Mutating a nanobody against a Gemmiger winged helix-turn-helix protein

The target is a winged helix-turn-helix domain-containing protein from Gemmiger.

Target sequence: MLPTQTECPLQYADIELWPDGRTLQHGVPVALSPTERALLAAFILQAGRALSRRQLLAQVWGVAGGLRTRTVDIHVNHLRRKLGPGLRLVTVFGVGYRLEREG

Starting nanobody, numbered sequentially along the chain: QVQLQESGGGLVQPGGSLRLSCAASGRTLRYYSVSWFRQAPGKEREFVAVARPFGGGAFYADSVQGRFTVSRDDAKNTVYLQMNSLKPEDTAVYYCAISILSGSGELVDYWGQGTQVTVSA

Backbone model:
């Protein structure tokens, strides 16, 4: 079922990511870069699924091939730092990254 | 599961402008990055720009930076490519595309049918 046209945030734990880019954690604004917001959205929408670095490049940066996959690692590290352990974003060795489903 | 339809292409003189639209049905675009690609005859399809959701802004190929602008209208389920200062080398079929992860875990790309842009004196 497609979402309605009304504004709804993406939610994960105490994190809210609003369509206008506002990011709140436990009600407190967190400054994320535009790329960090897009990466966070990709993970929340696909929670529980392991995403390869190439899948993340395609979804967030929109470029197949040619970009360095370490760009994904840099931004994942930024998300981990800014949002802390409440963002259960795990490395899946040999595969990529997975945001664990809540509960 | 999603259908994409481009429009707005045409014939334009060098230095001119065009605005392309990518309208989607079957799935909201509000959660996804939507990319623009182009393909000139005899060449490989190349990345042009991406419109990111959630205040994620845009990213552009070097060849169009400063001349092209992407925007989103999530209420209309449509993404736009504003092309200014057009050059003959911008002549191509322009496609919009979205990548969605299937239930089996396979990344599936959905492409529109394309719209022709021709820049010629």
């Amino acid at each position: 079922m497609l979402p309605t046209q009304t504004e709804c945030p993406l939610q994960y734990a105490d994190i809210e990511l609003w369509p206008d880019g506002r990011t709140l954690q436990h009600g407190v604004p967190v400054a994320l870069s535009p790329t960090e917001r897009a990466l966070l959205a990709a993970f929340i929408l696909q929670a529980g699924r392991a995403l390869s670095r190439r899948q993340l490049l395609a979804q967030v940066w929109g470029v197949a091939g040619g970009l360095r996959t370490r760009t994904v690692d840099i931004h994942v590290n930024h998300l981990r730092r800014k949002l802390g352990p409440g963002l259960r974003l795990v490395t899946v060795f040999g595969v990529g990254y997975r945001l664990e489903r809540e509960g | 599961q999603v259908q994409l339809q481009e429009s707005g292409g045409g014939l334009v003189q060098p230095g001119g402008s065009l605005r392309l639209s990518c309208a989607a049905s079957g799935r909201t675009l509000r959660y996804y990055s939507v990319s623009w690609f182009r393909q000139a005859p005899g060449k490989e399809r190349e990345f042009v720009a991406v419109a990111r959701p959630f205040g994620g802004g845009a990213f552009y190929a070097d060849s169009v930076q400063g001349r092209f602008t992407v925007s989103r209208d999530d209420a209309k389920n449509t993404v736009y490519l504003q092309m200014n200062s057009l050059k003959p080398e911008d002549t191509a079929v322009y496609y919009c595309a979205i990548s969605i992860l299937s239930g089996s875990g396979e990344l599936v790309d959905y492409w529109g049918q394309g719209t022709q842009v021709t820049v010629s004196a």

All structures and outcomes here are computed predictions that no measurement has verified.

Q: The binder's Leu101, in CDR3, rests against target Gln46 and Leu51. How is L101S predicted to affect complex formation?

A: It is predicted to have little effect, so the starting nanobody remains the working design. Ser101 hydrogen-bonds to target Gln46 and Gln59, which may offset the lost packing.

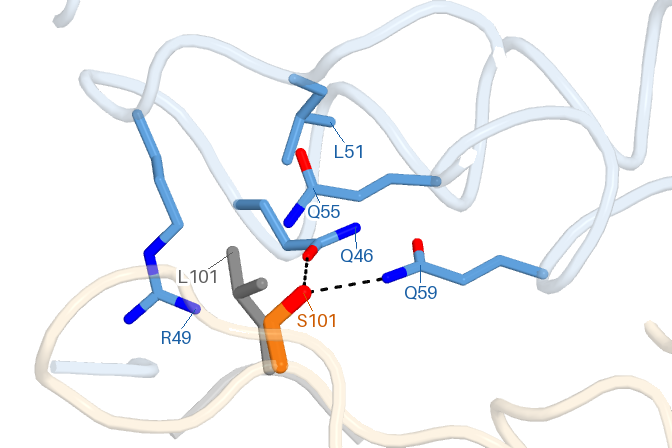
L101S beside target Gln46, Leu51 and Gln59, with the old side chain gray, the new one orange and target residues blue. Each close-up shows one of several predicted models, with close polar atoms joined by dashes; the description keeps to bonds found in a majority of the models.

Q: Ser35 in CDR1 grazes target Gly62. Is the S35T variant a stronger binder than the working design?

A: No, it is modelled as equivalent and set aside. Threonine only brushes target Gly62 and Val63, so its extra methyl probably buries little surface.

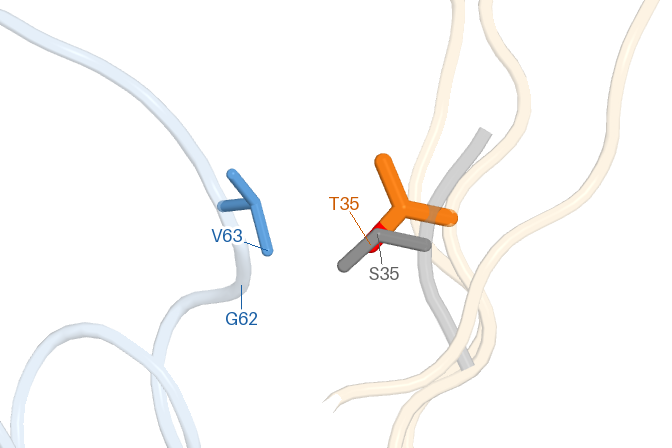
S35T near target Gly62 and Val63.

Q: The backbone of CDR2 Gly55 hydrogen-bonds to target Arg37, while CDR3 Gly105 skims target Arg49 and Gln55. Is binding diminished by G55Q with G105D?

A: No, predicted binding is about the same, and neither mutation is kept. Binder Gln55 retains the bond and meets target Asp20 and Gly21. Asp105 forms a salt bridge with target Arg49 and a backbone bond to target Gln55. The cost of stripping water from polar groups may cancel these gains.

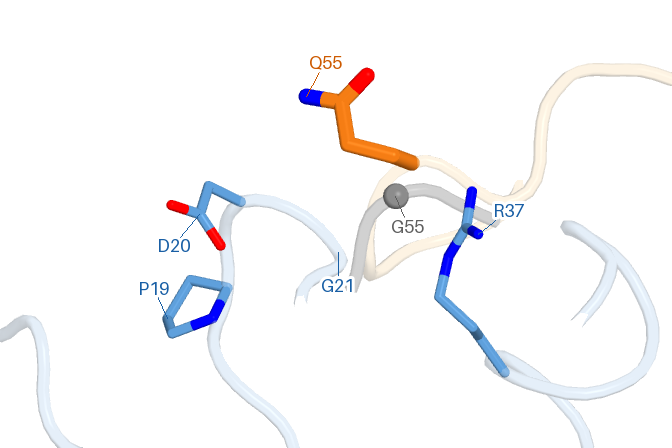
G55Q beside target Asp20, Gly21 and Arg37.

Q: Leu101 still lies against target Gln46 and Leu51. Does L101R compromise binding?

A: Yes, predicted binding is compromised, and leucine stays. The variant cannot be placed reliably, though repulsion from nearby target Arg49 is one possible cause.

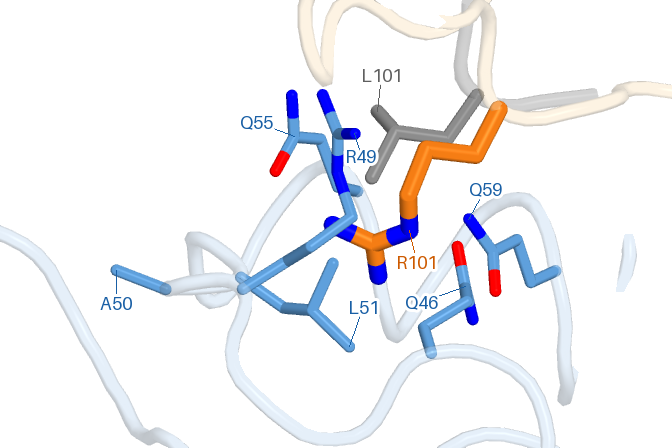
L101R laid onto the earlier pose, near target Gln46, Arg49 and Leu51.

Q: Gly103 in CDR3 lightly touches target Arg49. If G103A were the only difference, would binding remain the same?

A: Yes, it is expected to stay much the same, and glycine is retained. Alanine makes the same faint contact, apparently adding nothing useful.

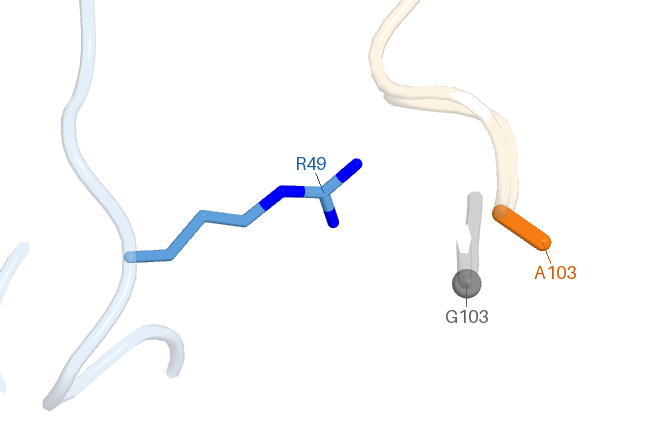
G103A near target Arg49.

Q: Val50 in CDR2 sits against target Gly62. Does V50D do anything to binding at all?

A: Not really; it is predicted to be neutral and is dropped. Asp50 just reaches target Trp61, and binder Tyr32 replaces Leu107 against target Gln59. Valine's contact seems dispensable here.

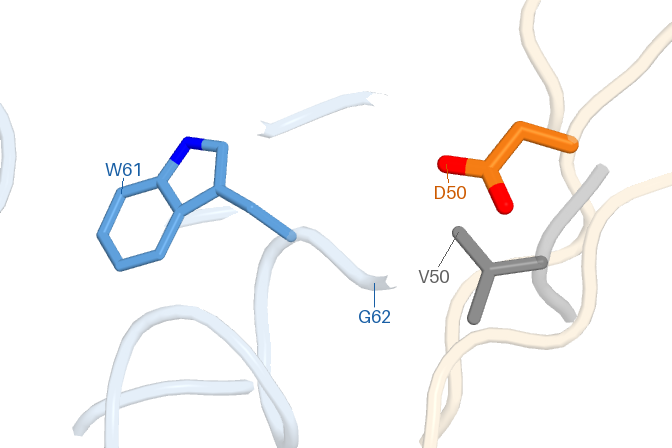
V50D beside target Trp61 and Gly62.

Q: Ser102 in CDR3 makes a backbone hydrogen bond to target Arg49. What should S102N do to complex formation?

A: It is predicted to leave it unaffected, so serine stays. Asparagine keeps the bond, as might be expected of a main-chain interaction.

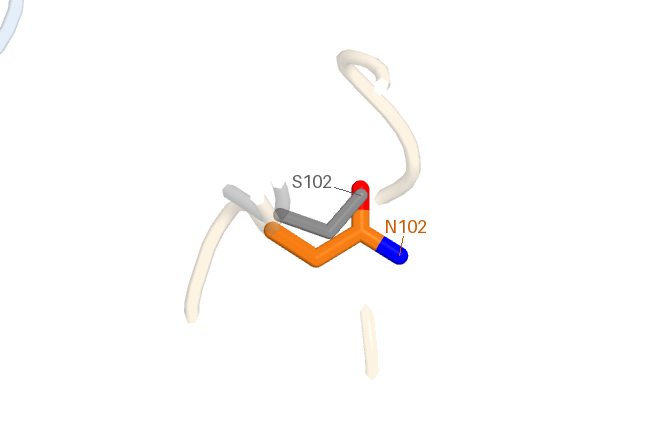
S102N, with no target residue close enough to draw.

Q: Arg30 in CDR1 hydrogen-bonds to the backbone of target Thr6. Is the R30H variant a stronger binder?

A: Yes, it is predicted to be far stronger and becomes the working design. His30 settles against Pro19 in a target loop. Binder Tyr32 and Ser99 gain packing with target Gln59 and Ala58 respectively, and binder Leu101 gains a backbone bond to target Gln46, while some other contacts lapse. A ring suits proline's nonpolar surface, but the benefit may lie in this wider adjustment.

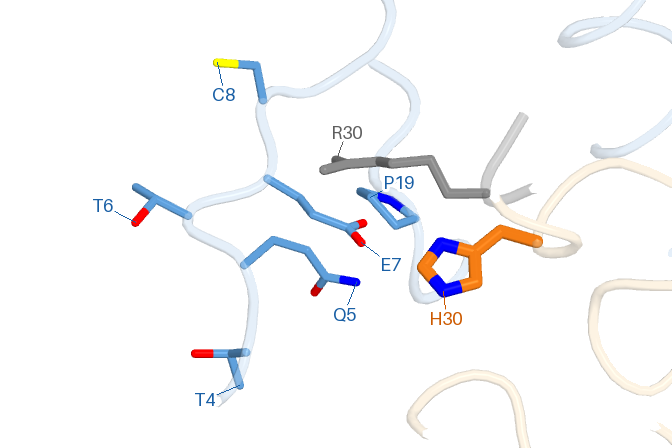
R30H near target Thr6 and Pro19.

Q: Binder Leu101 now packs against target Gln46, Leu51 and Gln55, with backbone bonds to Gln46 and Gln59. Is binding diminished by L101S in this setting?

A: Yes, it is diminished in the model, and leucine is kept. Serine only grazes those residues. The same mutation was neutral in the first round, which suggests that the interface now leans more on leucine.

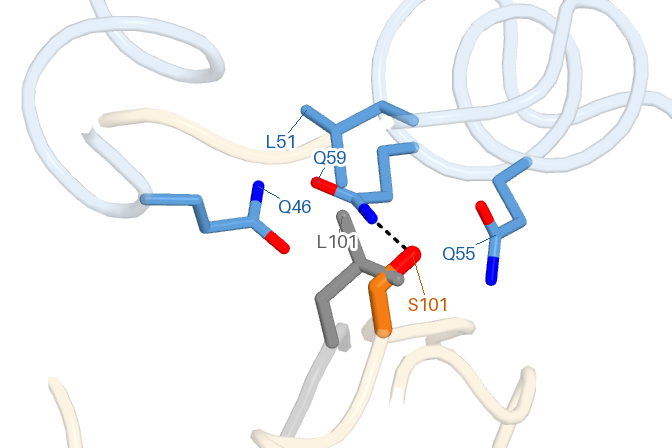
L101S among target Gln46, Leu51, Gln55 and Gln59.

Q: In CDR3, Ser102 brushes target Gln46, and the Gly103 backbone bonds to target Arg49. Does S102G with G103S compromise binding?

A: Yes, computed binding weakens, and the pair is discarded. Gly102 takes over the bond to target Arg49, which Ser103 hardly reaches, and binder Leu101 and Ser104 lose their backbone bonds. Moving the flexible glycine may reshape the loop, though neither mutation can be blamed alone.

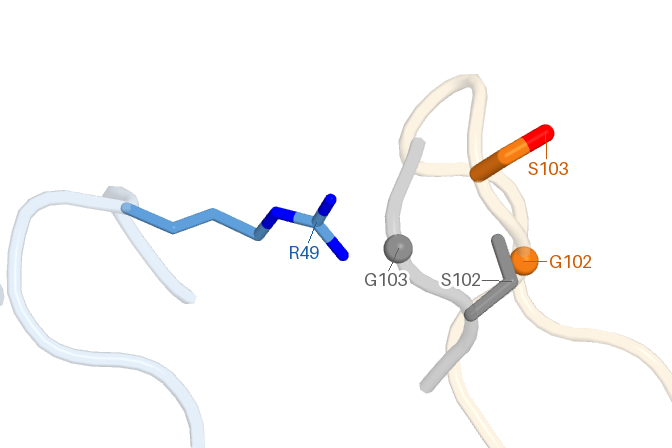
S102G and G103S beside target Arg49.

Q: Pro53 in CDR2 has slight contact with target Pro34, Ala38 and Val60. With P53L alone, would binding remain the same?

A: Yes, it is predicted to be similar, and proline stays. Leucine nestles against target Ala38, Ala41, Ala42 and Val60, but the pose shifts and binder His30 and Tyr31 lose some contacts. The gains and losses probably balance.

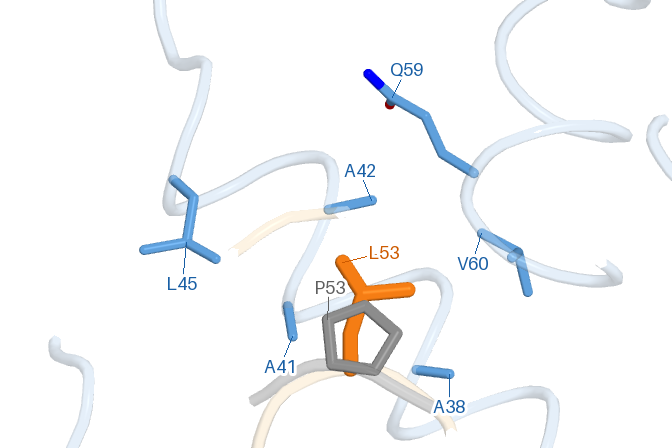
P53L near target Ala38, Ala41, Ala42 and Val60, with the old binder laid onto the new pose.

Q: CDR1 Ser35 skims target Gly62 and Val63, and CDR3 Ser99 rests on target Ala58. Do S35Y and S99Y together do anything to binding?

A: Yes, they are predicted to weaken it greatly and are rejected. No dependable pose emerges. One or both rings may be too large for the available space.

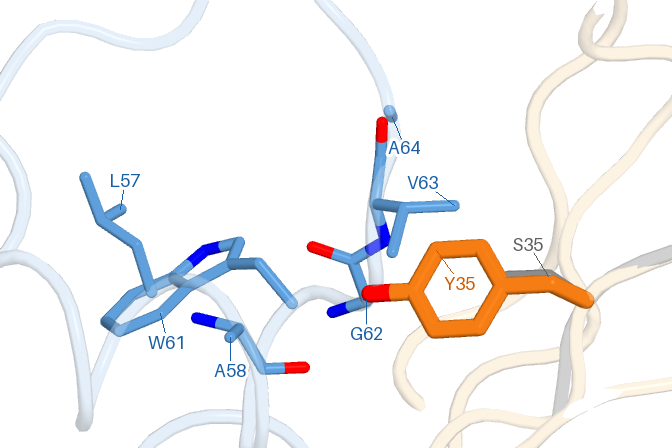
S35Y laid onto the earlier pose, near target Ala58, Gly62 and Val63.

Q: Ser33 in CDR1 hydrogen-bonds to the target backbone at Gln59 and Val60. What outcome would S33Y have for complex formation?

A: Complex formation is predicted to be strongly disfavoured, so serine remains. The variant's placement is uncertain, but tyrosine probably cannot fit where serine approaches the end of the target helix so closely.

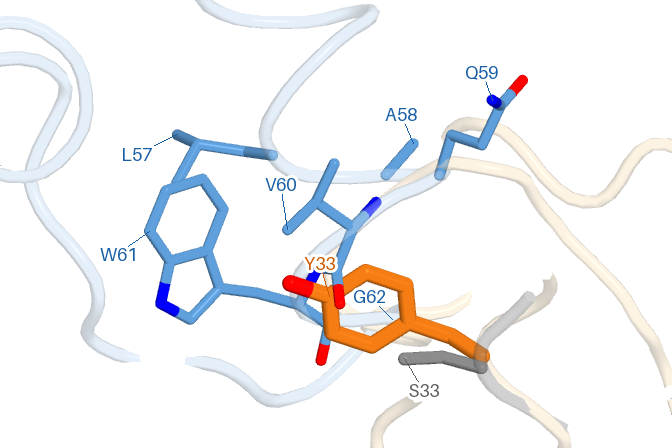
S33Y laid onto the earlier pose, near target Gln59, Val60 and Trp61.

Q: In CDR3, Leu101 contacts target Gln46, Leu51, Gln55 and Gln59, while Val108 has no lasting target contact. Does L101F with V108Y make a stronger binder?

A: Yes, it is modelled as stronger, and both mutations enter the working design. Phe101 keeps leucine's packing partners and extends to target Leu56 and Gln59, while Tyr108 finds no steady partner. The broader packing may help, but this round cannot separate the two mutations.

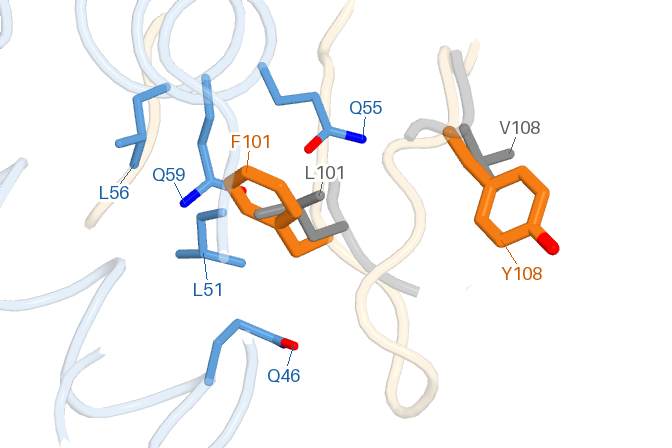
L101F and V108Y, with target Gln46, Leu51, Leu56 and Gln59.

Q: Binder His30 lies against target Pro19. Is binding diminished by the reversal H30R?

A: No, it is predicted to be undiminished, though without a gain histidine stays. Arginine now also lies against target Pro19. Making that contact may therefore matter more than which side chain makes it.

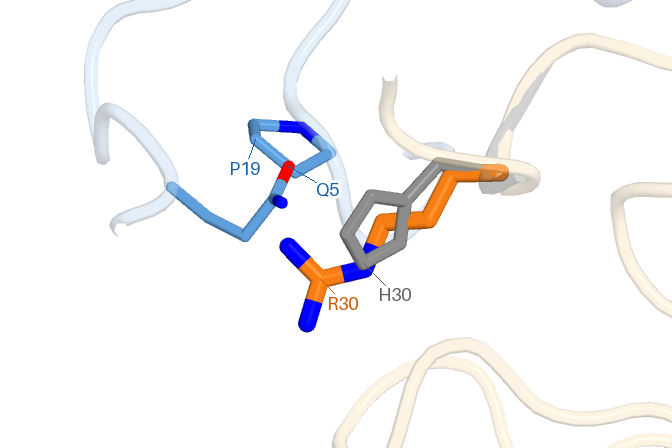
H30R near target Gln5 and Pro19.

Q: The backbone of CDR3 Ser104 bonds to target Arg49. Does S104R compromise binding?

A: No, predicted binding is essentially unchanged, and the mutation is not adopted. Arg104 only grazes target Arg49, so that bond appears expendable.

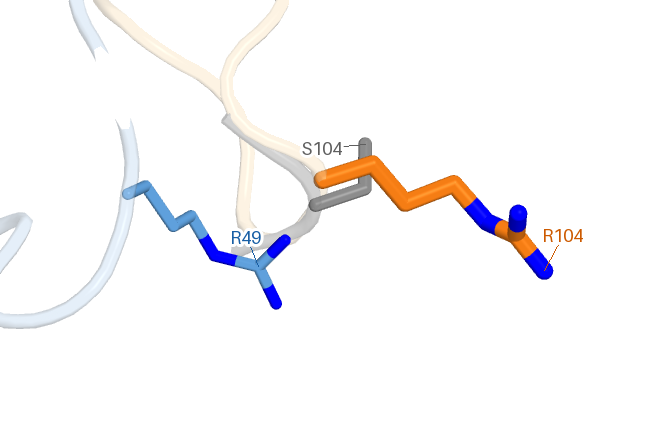
S104R beside target Arg49.

Q: Gly56 in CDR2 just touches target Pro34. If G56Y were the only difference, would binding remain the same?

A: No, it is expected to fall sharply, and glycine stays. Tyrosine packs against target Pro34, Thr35 and Trp61, hydrogen-bonding to the last two. However, the pose shifts, and binder Tyr32, Phe47 and Phe101 lose contacts. Making room for the ring may cost more than it returns.

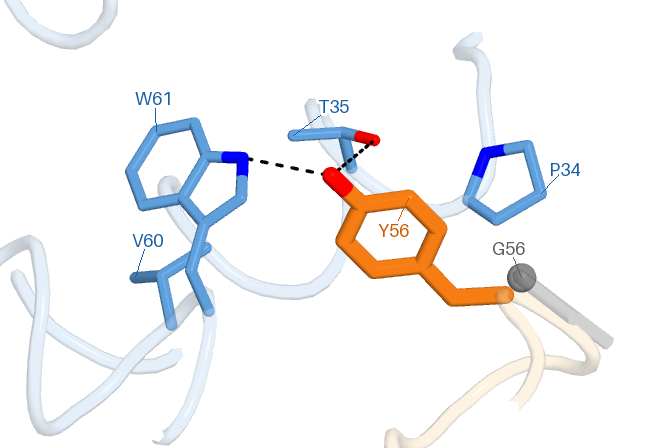
G56Y among target Pro34, Thr35 and Trp61.

Q: Arg52 in CDR2 hydrogen-bonds to the backbone of target Trp61. Does R52W do anything to binding?

A: Yes, it weakens predicted binding and is discarded. Tryptophan lies against target Thr35 and Trp61 and bonds to the Val60 backbone in a shifted pose. Flexible arginine may suit this stretch of backbone better than a rigid ring.

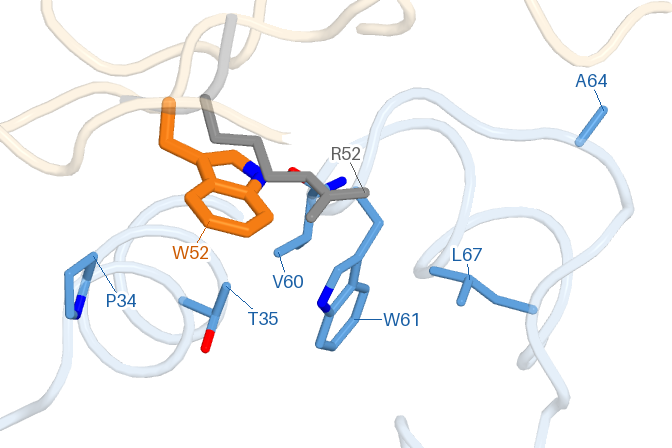
R52W beside target Thr35, Val60 and Trp61.

Q: Binder Phe101 packs against target Gln46, Leu51, Gln55, Leu56 and Gln59, with a backbone bond to Gln59. How should F101S affect complex formation?

A: Complex formation is predicted to be favoured, and the mutation is kept. Serine merely brushes target Gln46 and Gln59, so its own contacts do not explain the gain. The pose shifts, giving up some contacts while binder Tyr32 meets target Leu45 and binder Ser35 and Val50 engage target Gly62. Removing the ring may allow a better overall fit.

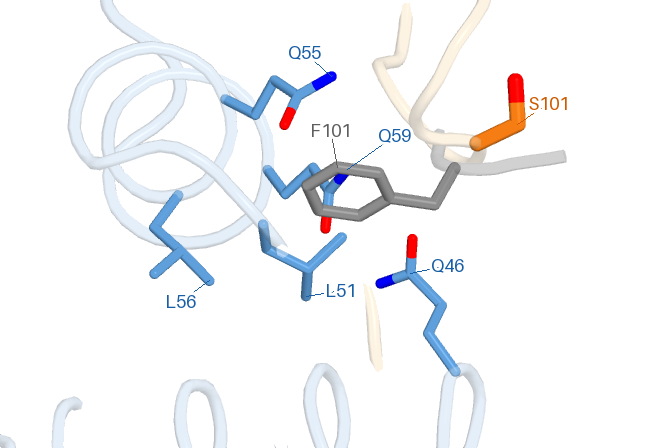
F101S among target Gln46, Leu51, Gln55, Leu56 and Gln59.

The best design carries R30H, L101S and V108Y and is predicted to bind far better than the start: QVQLQESGGGLVQPGGSLRLSCAASGRTLHYYSVSWFRQAPGKEREFVAVARPFGGGAFYADSVQGRFTVSRDDAKNTVYLQMNSLKPEDTAVYYCAISISSGSGELYDYWGQGTQVTVSA

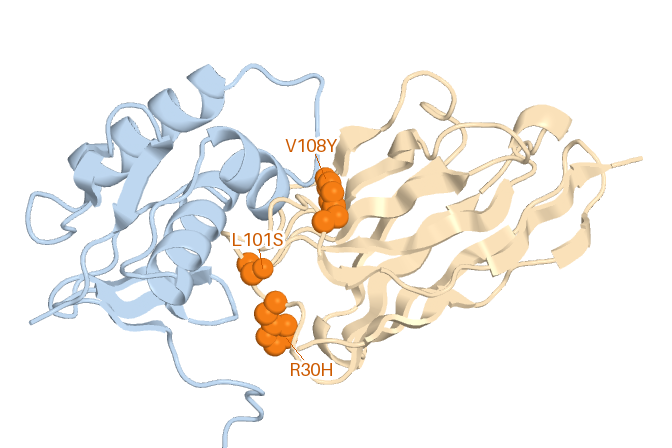
The final complex, with the target pale blue, the binder pale orange and side chains that differ from the start as orange spheres.

In this confidently modelled interface, binder Tyr108 packs against target Ala58 and hydrogen-bonds to the backbone of target Gly62 and Val63. Only V108Y separates this design from the rejected variant of round nine, so tyrosine appears to help when Ser101 is present.

The predictions favour aromatic side chains on the target's nonpolar patches: binder His30 on target Pro19, Tyr31 on Leu10, Ala41 and Leu45, Tyr32 on Leu45, Phe54 around Pro34 and Ala38, and Phe47 and Phe59 on Val63. They also favour hydrogen bonds to the target backbone from Val60 to Val63, supplied by binder Ser33, Ser35, Arg52 and Tyr108.

Binder positions 33 and 56 are best kept small. The predictions discourage paired tyrosines at 35 and 99, tryptophan at 52, arginine at 101, and swapping Ser102 with Gly103. The preferred size at 101 depends on the rest of the binder, and extra local contacts are worth having only when the whole interface accommodates them.